# Side-chain swaps in a nanobody against a DUF1617 family protein

The target was a DUF1617 family protein from Bacillaceae.

Target sequence: MKFEVKNELIAPAINILQKIKLKGLKSIHRSRLKDLLMTHLDRVGKEEKELKEQYAKKDENGEPILNETEDGQKFYDIENREDLGKALDEFFNEKVVIDGGDSQVFLKSVKASLETSDVEWSGQESDYFVQVYDGFIEDKNENESDDV

Starting nanobody, numbered sequentially along its chain: QVQLQESGGGLVQAGGSLTLSCAVSGLEYYNTAVGWFRQAPGKEREFVAAIIMFDGSIYYTDSVKGRFTISRDNAKNTVFLQMNSLKPEDTAVYYCAAGLLVNERRAYSEDYYVYWGQGTQVTVSS

Predicted structure:
């Protein structure tokens, strides 16, 4: 079993996991997955910033230019917003994958917890719940070390 | 450790003004979006305003446009919500939130914000 999620959906996935009421070891397993997703969110956020900086105008030293308002607020000066938008769309559609021997126990535990949760999902949260749940992928069932 | 701390809530008469502050620590400031959300008694939490720190993009919900202004300081790590012409329907707990991978489509949705403050009460009396 692996878990995968688009970069654009990591934050909704974390928030869905936070809303499940769990106790004991099931809550620890949910927290392990959430903490891994938080770590990936931070890395992906830095990669997004790096990508955005490639489209920011550069000074004579090659550093991104910060525009300043008359109030002194600072923000990056973006040269080509359309090209940046296309690059970000590709980046947002890339997936984070959680796969490995030590993840099998907590991934199976969290999937089961999502299946049995009594949380009532509505509106946009229902769509995010489905996308999180569909992110759990069975790759082989017969000979995995699965004693649950 | 990422922390968001709201301040500036209180009791104010209708037509009055308040400024909320959000101090953001433990997160790279220019790599975030900072948003304000509010929750009135018996209602779902709703979007109020957001600023995308990278490029300065600002978004408001319709009911606060022209009355509320979101801004940030030059020293970084603090976001403000200036609330003018306050109405009784603005009464709520106001939450500061931060998110990564937030853009114009996602700025309105609390589902893209993973770091939350504890909230500050704003009460507008008639």
């Amino acid at each position: 079993m692996k878990f995968e999620v688009k970069n654009e959906l990591i934050a909704p996935a974390i928030n869905i996991l936070q809303k499940i009421k769990l106790k004991g070891l099931k809550s620890i397993h949910r927290s392990r997955l959430k903490d891994l997703l938080m770590t990936h969110l931070d890395r992906v956020g830095k990669e997004e910033k790096e990508l955005k900086e490639q489209y920011a105008k550069k000074d004579e030293n090659g550093e991104p230019i910060l525009n300043e308002t008359e109030d002194g607020q600072k923000f990056y000066d973006i040269e080509n917003r359309e090209d940046l938008g296309k690059a970000l769309d590709e980046f947002f559609n890339e997936k984070v994958v959680i796969d490995g021997g030590d993840s099998q126990v907590f991934l199976k535990s969290v999937k089961a917890s999502l299946e049995t949760s009594d949380v009532e999902w509505s509106g946009q949260e229902s769509d995010y719940f489905v996308q999180v749940y569909d992110g759990f992928i069975e790759d082989k069932n017969e000979n995995e070390s699965d004693d649950v | 450790q990422v922390q968001l701390q709201e301040s500036g809530g209180g009791l104010v008469q209708a037509g009055g003004s308040l400024t909320l502050s959000c101090a953001v620590s433990g997160l790279e400031y220019y790599n975030t979006a900072v948003g304000w959300f509010r929750q009135a008694p018996g209602k779902e939490r709703e979007f109020v305003a957001a600023i995308i720190m990278f490029d300065g993009s600002i978004y408001y919900t319709d009911s606060v446009k022209g009355r509320f202004t979101i801004s940030r300081d030059n020293a970084k790590n603090t976001v403000f919500l200036q609330m003018n012409s306050l109405k009784p329907e603005d009464t709520a707990v106001y939450y500061c939130a931060a998110g990564l991978l937030v853009n114009e489509r996602r700025a309105y949705s609390e589902d893209y914000y993973v770091y939350w403050g504890q909230g500050t009460q704003v009460t507008v009396s008639s």

Every complex described here was modelled, and the binding outcomes are predictions from those models rather than measurements.

## CDR2 and the target's strands

The first mutant, F54S, was predicted to diminish binding sharply relative to the starting baseline. In CDR2, Phe54 had rested against the target's Lys52, Tyr76 and Ile78 and made a backbone hydrogen bond with Tyr76. Serine kept none of this, suggesting that the ring both filled the site and held the backbone in place.

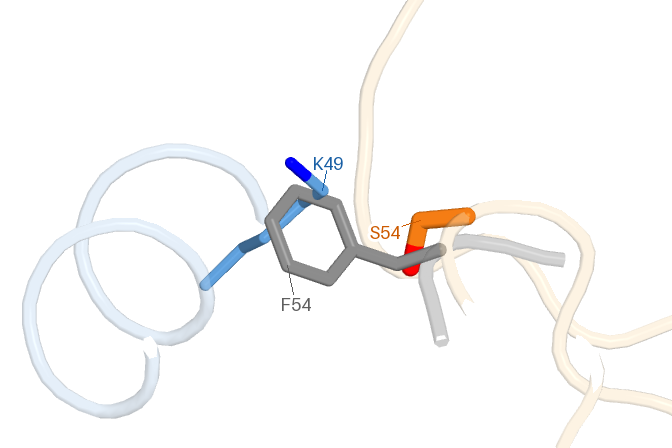
F54S near target Lys49, with the old binder laid onto the new pose, the old side chain in gray, the new one in orange and target residues in blue. Only one of the repeated predictions is pictured each time, with dashes for its possible hydrogen bonds; the text goes by what most predictions agree on, which may be fewer bonds.

G56S, in the same loop, also diminished predicted binding. Gly56 had only grazed target Phe75, and serine merely brushed that residue and its neighbours Gln73 and Lys74. Meanwhile, binder contacts with the target's Glu48, Lys49 and Met38 were lost.

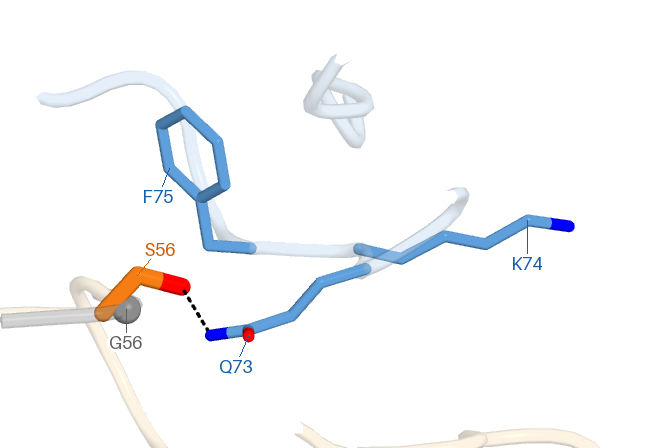
G56S beside target Gln73, Lys74 and Phe75.

With G56A, the prediction was again diminished binding. The methyl group did settle against target Phe75, but the binder's Glu28 left target Lys49 and its Val114 left target Met38. Glycine may have allowed a loop shape that even small side chains disturbed.

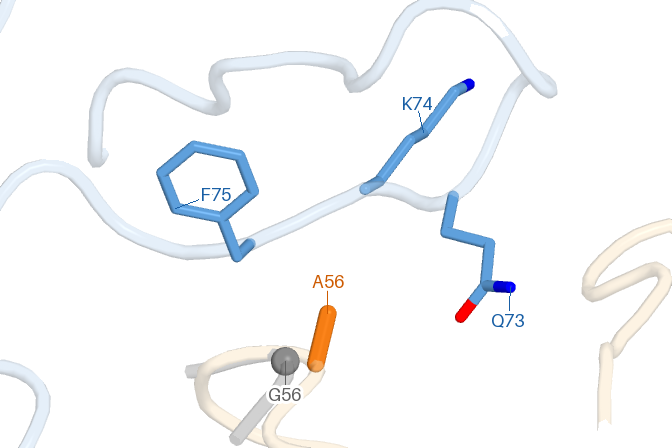
G56A beside target Gln73, Lys74 and Phe75.

## CDR3 and the target's helices

Combining V102E and V114I in CDR3 was predicted to diminish binding. Glu102 reached target Phe92, where valine had made no lasting contact. Ile114 kept valine's contacts with the target's Ala11, Met38 and Leu41 but lost Ile14, and the binder's Leu101 gave up its backbone hydrogen bond to target Glu48. Neither swap could be blamed individually.

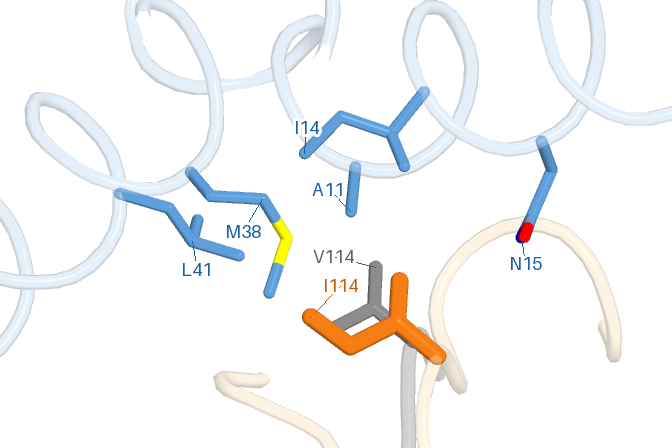
V114I among target Ala11, Ile14, Met38 and Leu41.

N103R left predicted binding essentially unchanged. Asn103 had only skimmed target Phe92, whereas arginine lay against the ring and formed a salt bridge with target Asp89. The bond from the binder's Leu101 to target Glu48 disappeared, perhaps cancelling the gain.

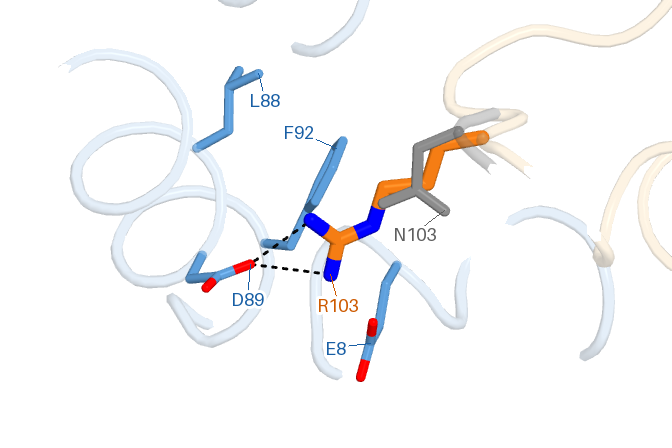
N103R near target Asp89 and Phe92.

The mutant carrying V102E and R106F was predicted to boost binding greatly, and it became the baseline. Unlike the uninvolved valine, Glu102 formed a salt bridge with target Lys52 and a backbone hydrogen bond to target Glu48. Phe106 gave up arginine's salt bridge with target Glu8 but stayed against that residue and added target Phe92.

Farther away, the binder's Tyr30 gained a hydrogen bond to the backbone of target Lys74. Charge pairing and aromatic packing both plausibly helped, but their shares could not be separated, and Glu102 had made neither of these polar contacts when paired with V114I.

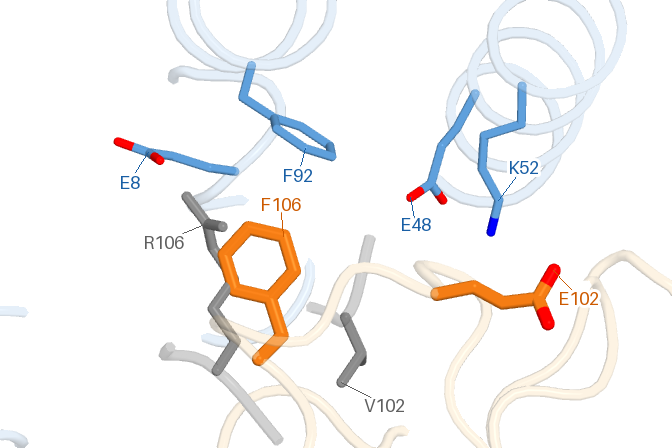
V102E and R106F with target Glu8, Glu48, Lys52 and Phe92.

## CDR1 and its neighbours across the interface

Against this new baseline, N31Q with G56D diminished predicted binding. In CDR1, Gln31 leaned on target Lys49 just as asparagine had. Asp56 pressed closer to target Phe75 than glycine, while the framework's Arg72 lost its hydrogen bonds to target Gln73. This fitted a preference for glycine at binder position 56, though the paired swap left the cause open.

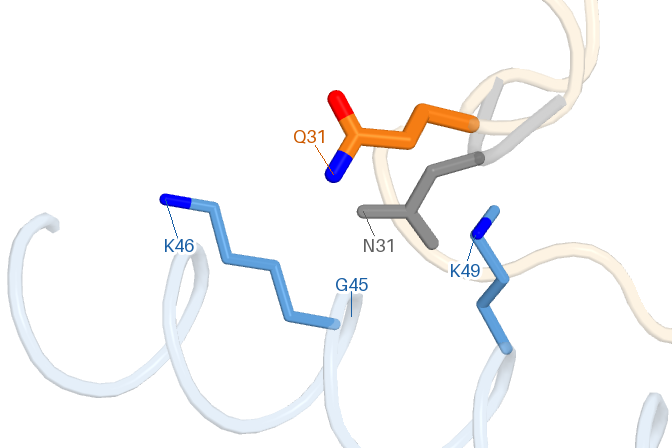
N31Q beside target Gly45, Lys46 and Lys49.

A steep drop in binding was predicted for Y29W with Y112K. Tyr29 in CDR1 had scarcely reached target Gln73, and tryptophan found no stable partner. In CDR3, Lys112 preserved tyrosine's hydrogen bond to the backbone of target Glu8 and its contact with target Pro12, but lost both packing and hydrogen bonding with target Tyr128. The binder's Tyr30 also let go of target Lys74, so either loop could have been responsible.

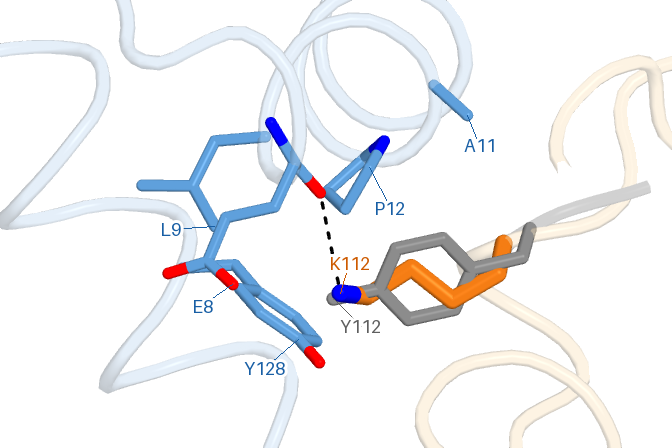
Y112K near target Glu8, Pro12 and Tyr128.

Together, N31S and F54I were predicted to diminish binding severely. Ser31 retained only a faint version of asparagine's contact with target Lys49. Ile54 still met the target's Lys49 and Tyr76, but lost Lys52, Glu53, Ile78 and the backbone bond to Tyr76. A branched hydrophobe apparently could not cover the same surface as the flat ring, although the serine may have contributed.

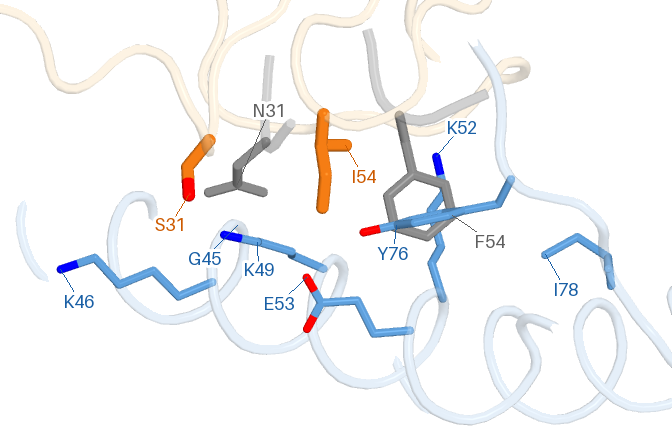
N31S and F54I with target Lys49, Lys52, Glu53, Tyr76 and Ile78.

N31R on its own diminished binding in the prediction. Arginine kept asparagine's contact with target Lys49, added target Lys46, and made a salt bridge and a hydrogen bond with target Asp42. However, the neighbouring binder residue Tyr30 lost the target's Leu66 and Lys74. The new ion pair may have come at the price of pulling CDR1 off the strands.

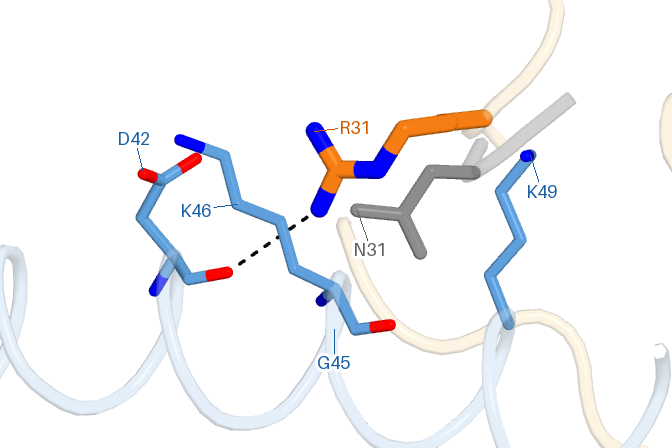
N31R near target Asp42, Lys46 and Lys49.

For F54W with Y115G, predicted binding was greatly diminished. Trp54 reproduced most of phenylalanine's contacts, including the backbone bond to target Tyr76, but missed target Lys49. Gly115 removed the CDR3 ring that had lain on target Met38, and the binder's Tyr30 again lost target Leu66 and Lys74. The cost could not be assigned to either swap alone.

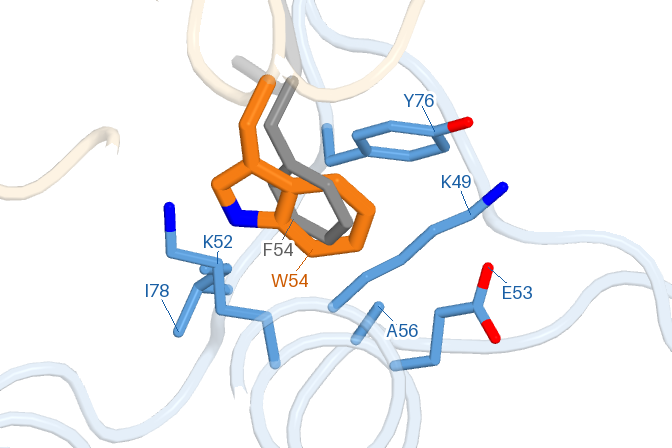
F54W among target Lys49, Lys52, Glu53, Tyr76 and Ile78.

## CDR3 from target Phe92 to Pro12

Made on the baseline containing Glu102 and Phe106, N103R was predicted to boost binding and was carried forward. Asn103 had contacted target Phe92 and made a backbone hydrogen bond to target Glu48. Arginine lost that bond but stretched along the target's Leu88 and Phe92 to pair with Asp89, which the binder's Arg105 released. The binder's Tyr112 also lost its hydrogen bond to target Tyr128.

The same swap had been neutral earlier, so its value depended on context. The altered loop may have placed arginine's long aliphatic stem more favorably.

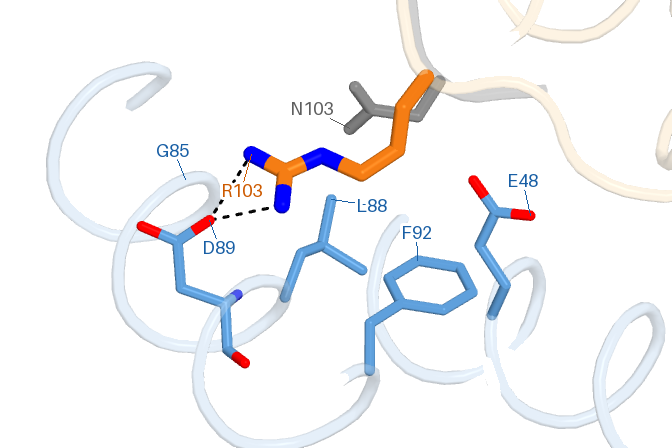
N103R with target Glu48, Leu88, Asp89 and Phe92.

L100A was predicted to diminish binding drastically relative to the updated baseline. Leu100 had sat against the target's Leu41 and Asp42, and alanine was too short to hold either. The binder's Tyr112 also shifted from target Glu8 to Tyr128, suggesting that the leucine helped seat the whole of CDR3.

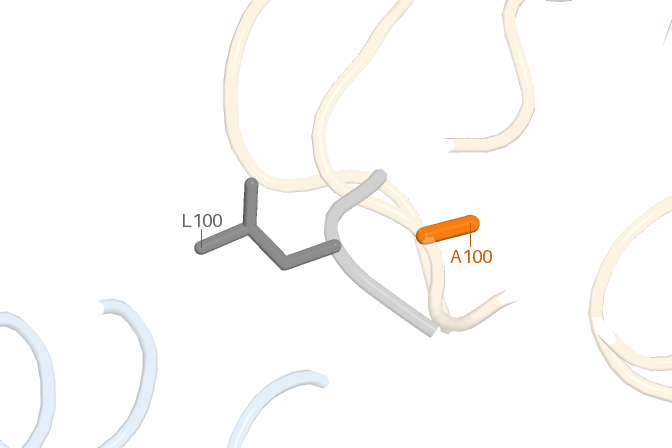
L100A, with the old binder laid onto the new pose and no target residue close enough to be drawn.

Predicted binding also fell a long way with Y112S. Tyrosine had spanned the target's Glu8 and Pro12 and hydrogen-bonded to the Glu8 backbone, whereas serine only glanced off target Ala11. A hydroxyl was evidently insufficient without the ring's reach and surface.

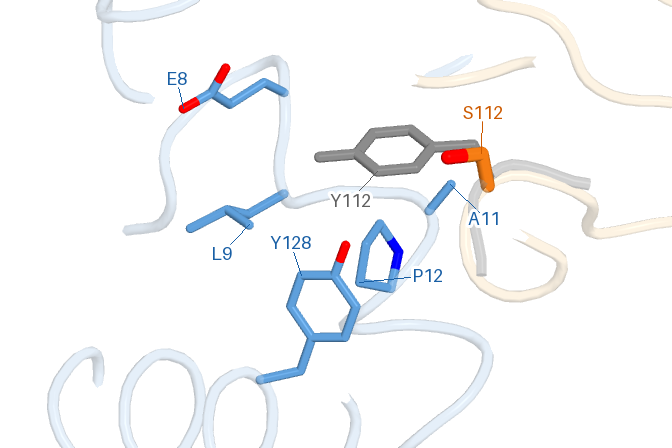
Y112S near target Glu8, Ala11 and Pro12.

The mutant combining S57T and L100A showed strongly diminished binding in the model. Ser57 in CDR2 had been at the fringe of target Arg81, and threonine made no persistent contact. Ala100 again lost the target's Leu41 and Asp42. Since L100A alone had been so costly, it probably accounted for much of the decline.

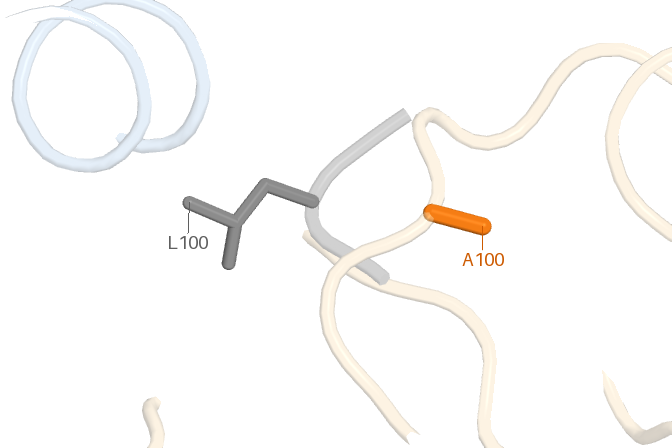
L100A in the double mutant, with the old binder laid onto the new pose and no target residue near enough to show.

Y30Q together with Y112V was predicted to diminish binding substantially. Tyr30 had contacted the target's Lys49, Lys74 and Tyr76 and hydrogen-bonded to the Lys74 backbone, and glutamine preserved none of this. Val112 kept target Pro12 but lost target Glu8. Both losses looked relevant, although Tyr30 was never swapped alone.

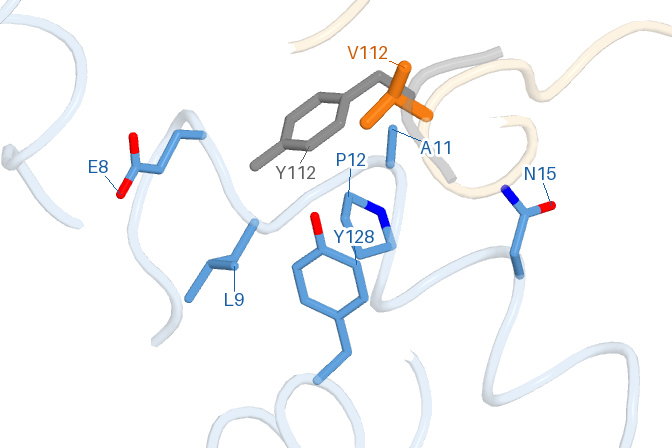
Y112V near target Glu8 and Pro12.

## The whole interface

The best design carried V102E, N103R and R106F. Its modelled interface was confident, and it was predicted to bind far better than the starting nanobody.

Final sequence: QVQLQESGGGLVQAGGSLTLSCAVSGLEYYNTAVGWFRQAPGKEREFVAAIIMFDGSIYYTDSVKGRFTISRDNAKNTVFLQMNSLKPEDTAVYYCAAGLLERERFAYSEDYYVYWGQGTQVTVSS

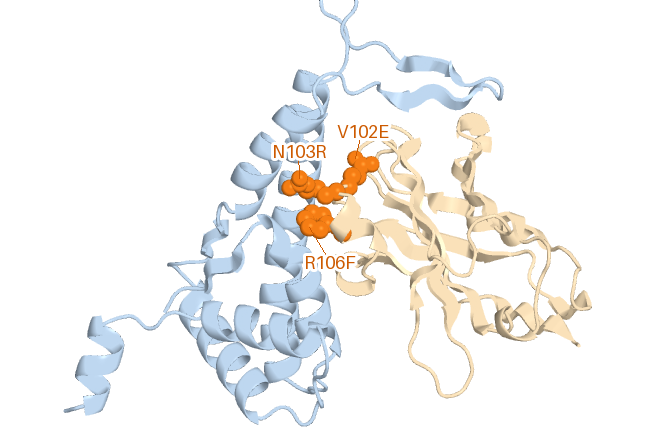
The final complex, with the target in pale blue, the binder in pale orange and the side chains changed by V102E, N103R and R106F as orange spheres.

The predictions favored a binder that engaged both the target's strands and its helices. On the strand side, that meant phenylalanine at binder position 54 against target Tyr76 and Ile78, glycine at 56, and probably tyrosine at 30 beside target Lys74. No replacement tried for the binder's Asn31 appeared in an improved mutant.

On the helices, they favored leucine at binder position 100 against target Leu41, and tyrosine at 112 across target Glu8 and Pro12. The gains came from a CDR3 combining an acid at 102 for target Lys52, arginine at 103 for target Leu88 and Asp89, and an aromatic ring at 106 for target Phe92.

The changes to avoid were shrinking the binder's Phe54, Leu100 or Tyr112, adding a side chain at its position 56, and gaining a salt bridge at the expense of established contacts nearby.